The target is an IPExxxVDY family protein from Bacteroidota; the sequence may cover one domain of it.

Target sequence: MSNTIKMNLPESFDFTLIAIITSEPIYRLGWLLNQSLKIDLKEDRPLQIYHAKRKIVQEFDHFRQLGTHDQPEVNLIQNRSLNGHFTEEQKQVDFWLKFEPRKEGASTLVEKIKSIQNISLAFEANPGSLKSKDRFIFSLGEEV

Starting binder, a nanobody, with both chains numbered sequentially as shown: EVQLVESGGGLVQAGGSLRLSCVASGITLSDNVLAWYRQPPGNERDWVATIYQDSTQYADSVKGRFTVSRDNAKNTLYLQMNSLEPEDTATYYCWDRNRRIWGQGTLVTVSS

Co-folded model of the target and the binder:
Amino acid sequence: MSNTIKMNLPESFDFTLIAIITSEPIYRLGWLLNQSLKIDLKEDRPLQIYHAKRKIVQEFDHFRQLGTHDQPEVNLIQNRSLNGHFTEEQKQVDFWLKFEPRKEGASTLVEKIKSIQNISLAFEANPGSLKSKDRFIFSLGEEV
Amino acid sequence: EVQLVESGGGLVQAGGSLRLSCVASGITLSDNVLAWYRQPPGNERDWVATIYQDSTQYADSVKGRFTVSRDNAKNTLYLQMNSLEPEDTATYYCWDRNRRIWGQGTLVTVSS
């Protein structure tokens, strides 16, 4: 019997991804999420992505809760930059919220986020359905 | 040249139903963040529902009674309103976030 179960493919991503549509700027949204979800997002350096075809560096504003043994890694990413989107296939998403490791009960997280008055839409996204999915893989983190 | 035009408002008795339509011209709605708002007489404009692709979200006051949808072939946003209450009386506006444009509104009056 072959051990070629299709589930060995990276379709089961090790993070939870939530799309957020809101008029709030990132610093205000970060504060609101911290209060609602009891997390500790802090402003971090923008994510820098080189766009090879356009020969430019794209910069995306970014807030982070550093992952430790006691808390998840959380990243809040602004989708729009001065020269493009983090996900061009989802241009209308304002922010991506990523939790590592993958969080059971993501629907409860989404319902808490929806309860924030200035959020027009929040929903869990399937990273596997995104053409830009590789941009969410932060393997360049500070590993010792 | 870019317009959103609402229709389908009118007078209805409590417990009744209406379907509002918002037809767009000069723009394509298919990938836009679209919403319905309402303004009760003498009050501020309140959010009702949002739709983007396959995802929808509703204000608590209308959840379970109202359904937002769209028909991309007709370039039209809909709001199906069921179990209407007098508190639903308002002018209803469609809104396209991408262009930041409003329709002219359609009046819904719900009588007891």

Every structure here, and every gain, loss or neutral result, is a computational estimate and not a measurement.

### Mutant 1: D31L + Y52H + R97G

The complex between the target and the D31L + Y52H + R97G mutant was predicted to bind far less tightly than the starting design, so none of the swaps was kept. In the starting design, D31 in CDR1 only grazed the target's Q92. Y52 in CDR2 did more, lying against I21, Q92, L121 and F123 and hydrogen-bonding to Q90. R97 in CDR3 formed a salt bridge with the target's D94 and a hydrogen bond to the backbone of Q92. The model could not place the mutant reliably, so its new contacts are unknown. Glycine has no charge to offer D94, which probably hurt, but three swaps came together and the loss can't be pinned on one.

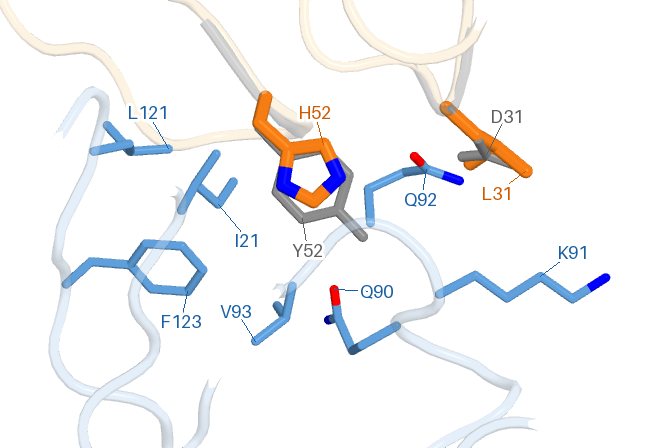
Y52H and D31L in orange over the old side chains in gray, laid onto the earlier design's pose, with target residues including I21, Q90, Q92, L121 and F123 in blue. The close-ups each come from a single predicted structure, whose polar contacts are dashed; the text goes by what most predictions agree on, which may be fewer bonds.

### Mutant 2: T50S + S55L + Q57D

Predicted affinity for T50S + S55L + Q57D: down, and by a lot. The starting design remained the best design so far. All three positions are in CDR2. T50 touched the target's S120 and hydrogen-bonded to its backbone, S55 sat against L121 and F123, and Q57 lay along K114 and L121 while its side chain hydrogen-bonded to the backbone of I119 and A122. Again no dependable pose emerged. Aspartate is shorter than glutamine and charged, so it may have served those backbone bonds poorly, though the other two swaps could share the blame.

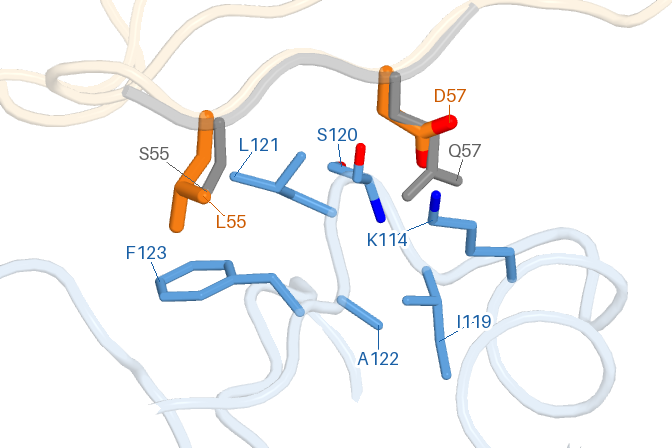
Q57D and S55L laid onto the earlier design's pose, with the target's K114, I119, S120, L121, A122 and F123.

### Mutant 3: D31N + Y52F + S55H

Engineered into the starting design, D31N + Y52F + S55H was predicted to tighten binding to the target by a large margin. All three swaps were carried forward. N31 still only brushed the target's Q92. F52 kept the tyrosine's contacts with I21, Q92, L121 and F123 but gave up the hydrogen bond to Q90. H55 touched the same two residues as the serine had, L121 and F123, with a much larger, aromatic side chain. That extra surface against two greasy residues may have helped, although the three swaps were not tested apart.

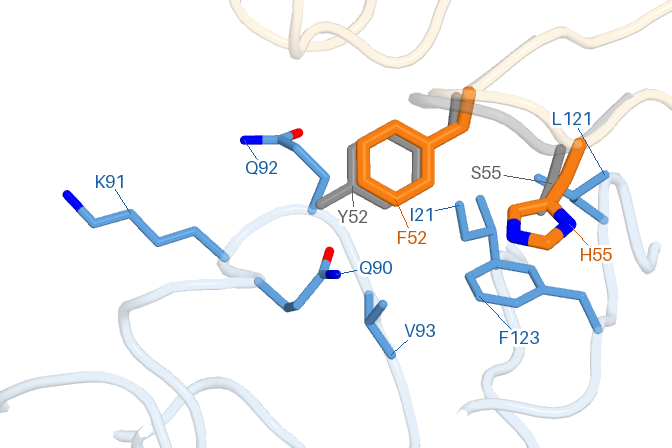
Y52F and S55H, with target residues including I21, Q90, Q92, L121 and F123.

### Mutant 4: V33N + Q57D

Tried V33N + Q57D; binding to the target dropped sharply, per the model, and both swaps were discarded. V33 in CDR1 rested on the target's I21 and Q92. Q57 lay against K114 and L121, and its side chain hydrogen-bonded to the backbone of K114, I119 and A122. The mutant had no trustworthy pose to compare. Asparagine is polar, a likely poor match for I21, but Q57D came along with it, so the cause stays open.

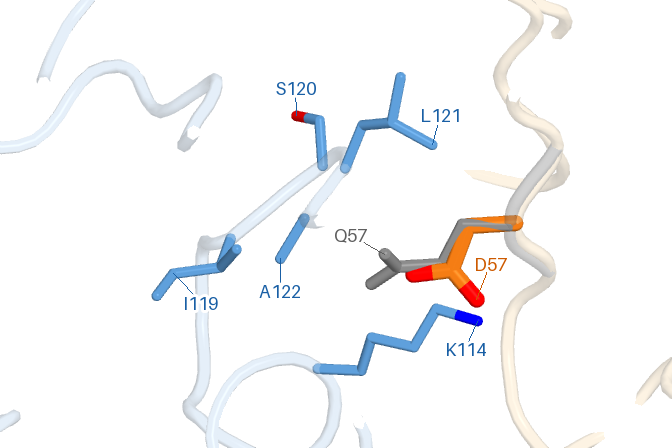
Q57D laid onto the earlier design's pose, with the target's K114, I119, S120, L121 and A122.

### Mutant 5: N98D + R100D

The complex between the target and the N98D + R100D mutant was predicted to bind more tightly than the best design so far, and it took over that place. Both positions are in CDR3. N98 made only glancing contact with the target's Q92, and D98 did the same. Neither R100 nor D100 held any steady contact with the target. The contacts therefore don't explain the gain, and nothing shows which swap mattered.

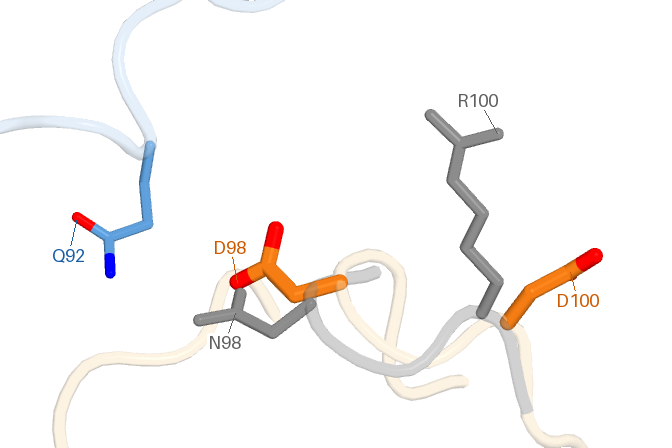
N98D and R100D, with the target's Q92.

### Mutant 6: Q57N

Predicted affinity for Q57N: up. The swap was kept. Asparagine carries the same uncharged amide group as glutamine on a shorter side chain. N57 kept its side-chain hydrogen bonds to the backbone of the target's K114 and I119, and traded the one to A122 for one to S120. It also lay against S120 as well as K114 and L121. Next door, the backbone of T56 gained a hydrogen bond to K114, while F52 lost its contact with L121. The shorter amide seems to have suited this stretch of target backbone a little better.

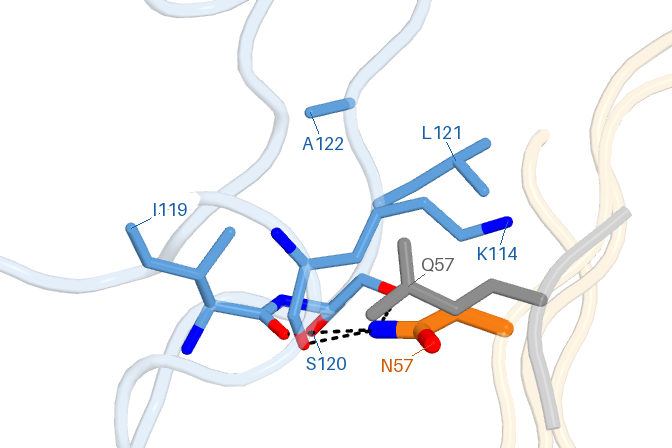
Q57N, with the target's K114, I119, S120, L121 and A122.

### Mutant 7: N31L + D98L

Engineered into the best design so far, N31L + D98L was predicted to loosen binding to the target, and it was dropped. By now the backbone of N31 was hydrogen-bonded to the target's Q92, and L31 kept that bond, since it doesn't depend on the side chain. Residue 98 still only skimmed Q92. The backbone of V33 even gained a hydrogen bond to Q92. The contacts don't account for the loss. One possibility is that two greasy side chains replaced polar ones where the target offered them little to rest on.

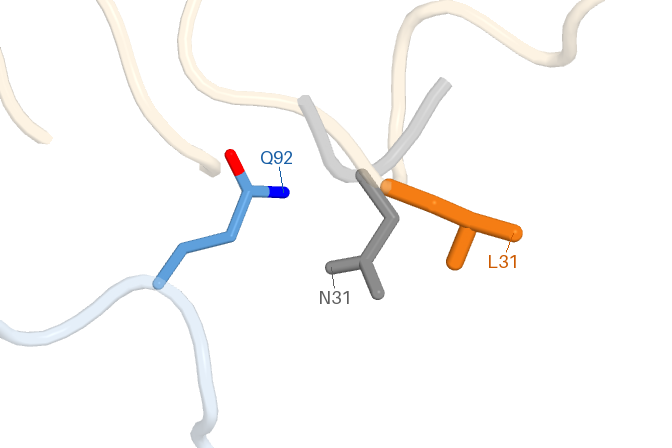
N31L, with the target's Q92.

### Mutant 8: T50Y + H55M + N57D

Tried T50Y + H55M + N57D; binding to the target fell steeply, per the model, and the best design so far stood. T50 had been touching the target's S120 and L121, H55 lay against L121 and F123, and N57 held its backbone hydrogen bonds to K114, I119 and S120. The mutant gave no pose firm enough to read. Tyrosine is far bulkier than threonine and may have crowded the site, but the three swaps can't be separated.

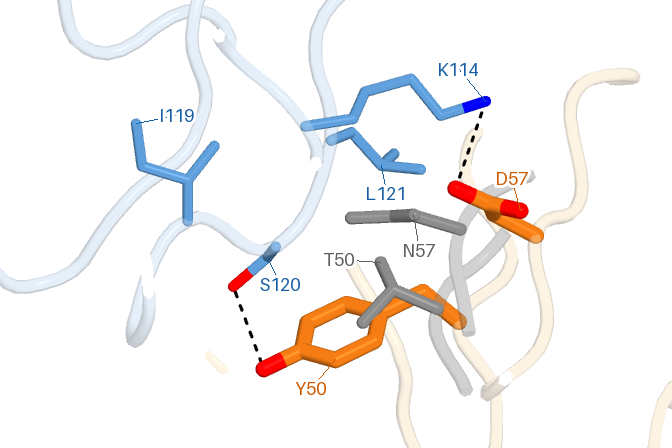
N57D and T50Y, with the target's K114, I119, S120 and L121.

### Mutant 9: H55Y

The complex between the target and the H55Y mutant was predicted to bind about as tightly as the best design so far, which kept H55. Histidine and tyrosine both lay against the target's L121 and F123. Both are aromatic, which is probably why one could stand in for the other.

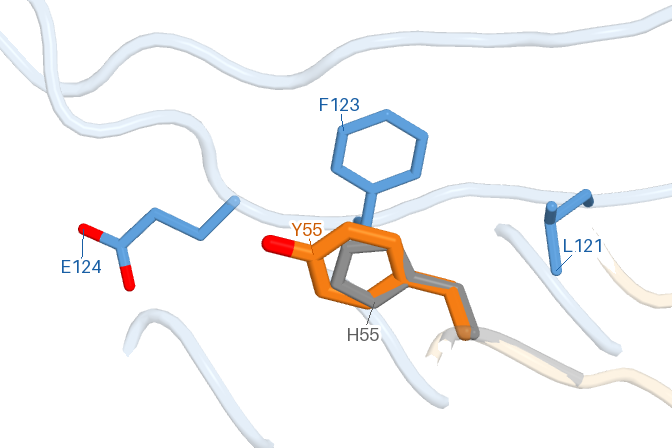
H55Y, with the target's L121, F123 and E124.

### Mutant 10: N57E

Predicted affinity for N57E: down, and far down. N57 was retained. This swap was made alone, so the loss belongs to it. E57 formed a salt bridge with the target's K114, but the side-chain hydrogen bonds to the backbone of K114, I119 and S120 disappeared, along with the contacts to S120 and L121. The framework residue W47 also lost its contact with S120, and T56 lost its backbone bond to K114. One new charge pair apparently could not repay all that.

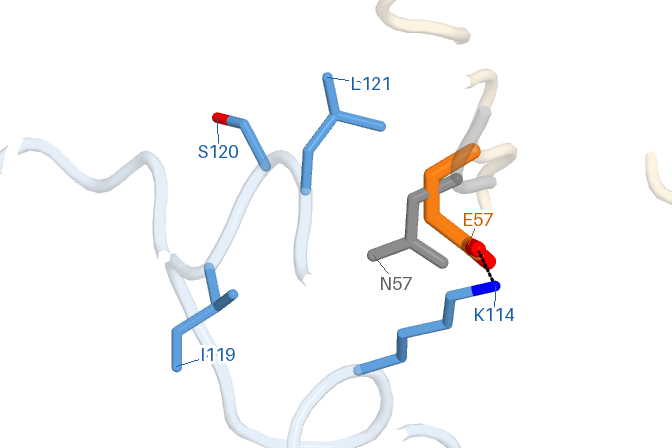
N57E, with the target's K114, I119, S120 and L121.

### Mutant 11: F52W

Engineered into the best design so far, F52W was predicted to loosen binding to the target, so F52 stayed. F52 had been lying against the target's I21, Q92 and F123. Tryptophan held on to Q92 and F123 but lost I21. It is aromatic too, but larger, and probably fitted this spot less well.

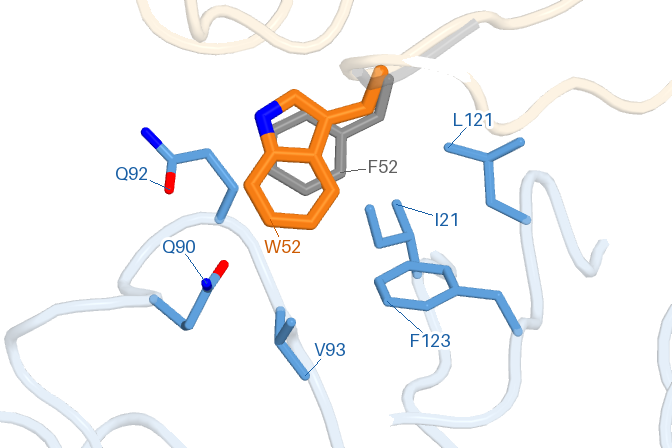
F52W, with target residues including I21, Q90, Q92, L121 and F123.

### Mutant 12: F52I

Tried F52I; binding to the target dropped heavily, per the model, and F52 stayed again. Isoleucine kept contact with the target's Q92 and picked up L121, but lost both I21 and F123. It is greasy like phenylalanine but has no ring, which suggests that greasiness alone was not enough here.

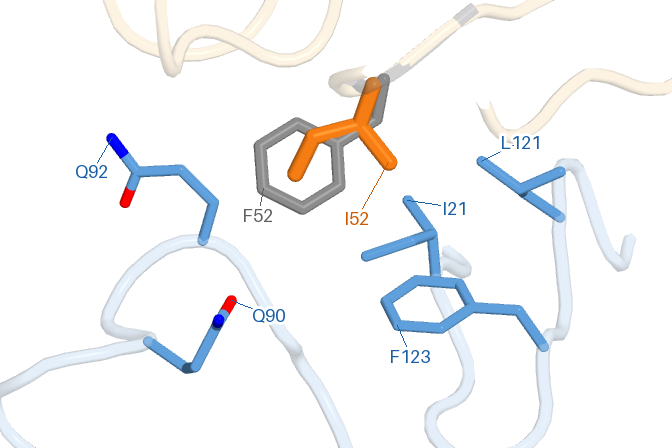
F52I, with the target's I21, Q90, Q92, L121 and F123.

### Mutant 13: N31P + D98W

The complex between the target and the N31P + D98W mutant was predicted to bind less tightly than the best design so far, and neither swap was kept. Yet the contacts grew. W98 lay against the target's K91 and Q92, N32 and the backbone of V33 gained hydrogen bonds to Q92, F52 regained L121, and the backbone bond from residue 31 to Q92 survived. Nothing in the contacts explains the drop, a reminder that a longer contact list does not guarantee a better prediction.

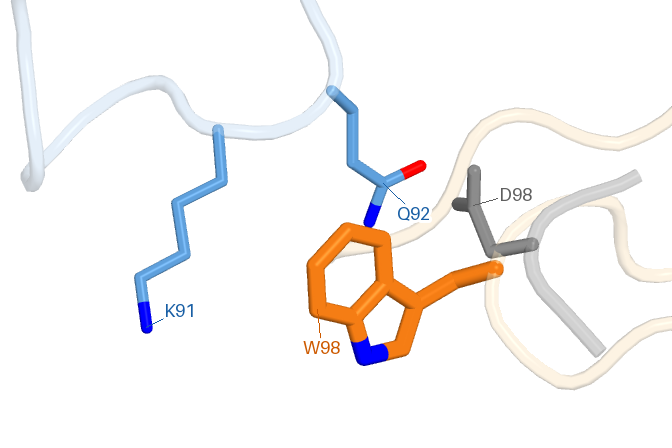
D98W, with the target's K91 and Q92.

### Mutant 14: F52G + T56I + N57L

Predicted affinity for F52G + T56I + N57L: sharply down, with the best design so far unchanged. F52 had covered the target's I21, Q92 and F123, the backbone of T56 was bonded to K114, and N57 supplied the side-chain bonds to the backbone of K114, I119 and S120. No clear pose came back for the mutant. Glycine has no side chain to cover the greasy patch and leucine cannot hydrogen-bond through its own, so either could have contributed.

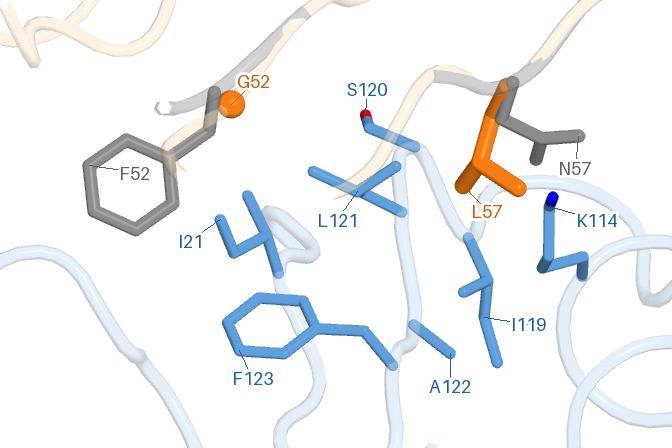
N57L and F52G laid onto the earlier design's pose, with target residues including I21, K114, I119, S120, L121 and F123.

### Mutant 15: F52Y + H55S

Engineered into the best design so far, F52Y + H55S was predicted to loosen binding to the target by a large margin, and it was set aside. It restored the starting residues at both positions. Y52 touched the target's I21, Q92, L121 and F123 and hydrogen-bonded to Q90 and Q92, more than F52 had managed. S55 still met L121 and F123, while T50 lost L121. The smaller, non-aromatic serine may have covered that patch less well, but the two swaps were not separated.

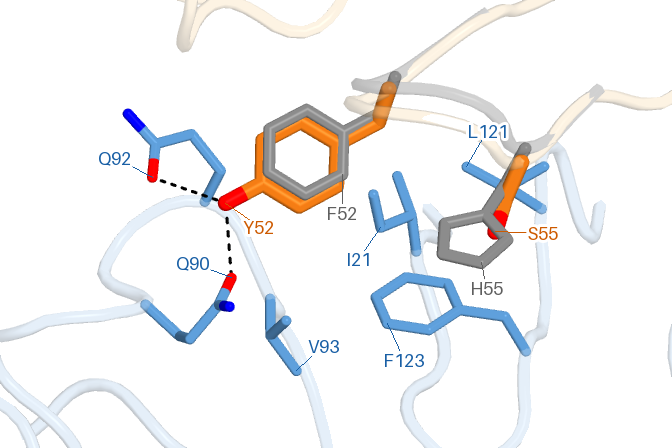
F52Y and H55S, with target residues including I21, Q90, Q92, L121 and F123.

### The best design overall

The best design was the one reached with Q57N. It carried D31N, Y52F, S55H, Q57N, N98D and R100D, and was predicted to bind far more tightly than the starting nanobody.

Final binder sequence: EVQLVESGGGLVQAGGSLRLSCVASGITLSNNVLAWYRQPPGNERDWVATIFQDHTNYADSVKGRFTVSRDNAKNTLYLQMNSLEPEDTATYYCWDRDRDIWGQGTLVTVSS

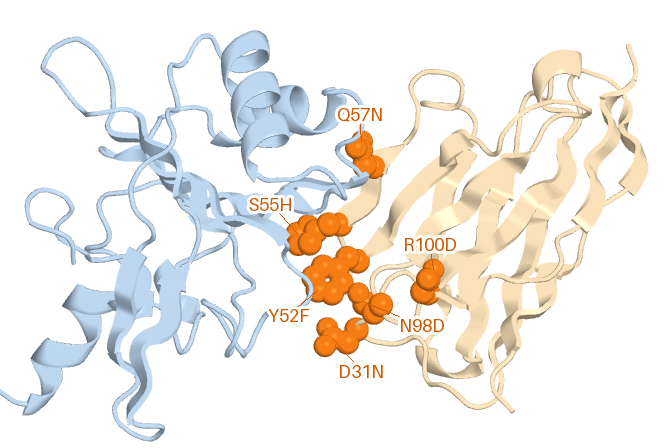
The whole final complex, with the target in pale blue, the binder in pale orange and the side chains that differ from the start as orange spheres.

### What this target wants from a binder

The predictions favor a CDR2 that meets the target's greasy patch with aromatic rings. At position 52, phenylalanine suited I21, Q92 and F123 best. Tryptophan and isoleucine each lost ground alone, and tyrosine and glycine did so in company. At position 55, histidine and tyrosine were interchangeable against L121 and F123, while methionine and serine appeared only in losing combinations.

Position 57 wants a short, uncharged amide that can hydrogen-bond to the backbone of K114, I119 and S120. Asparagine improved on glutamine. Avoid acids here, even with K114 nearby: glutamate failed alone, and aspartate was in three failed combinations.

Other advice is more tentative, because the swaps came in groups. Keep R97 for its salt bridge with D94, V33 against I21 and Q92, and T50 beside S120 and L121. At positions 31 and 98, the predictions lean toward asparagine and aspartate over greasy or bulky replacements, though the contacts don't say why.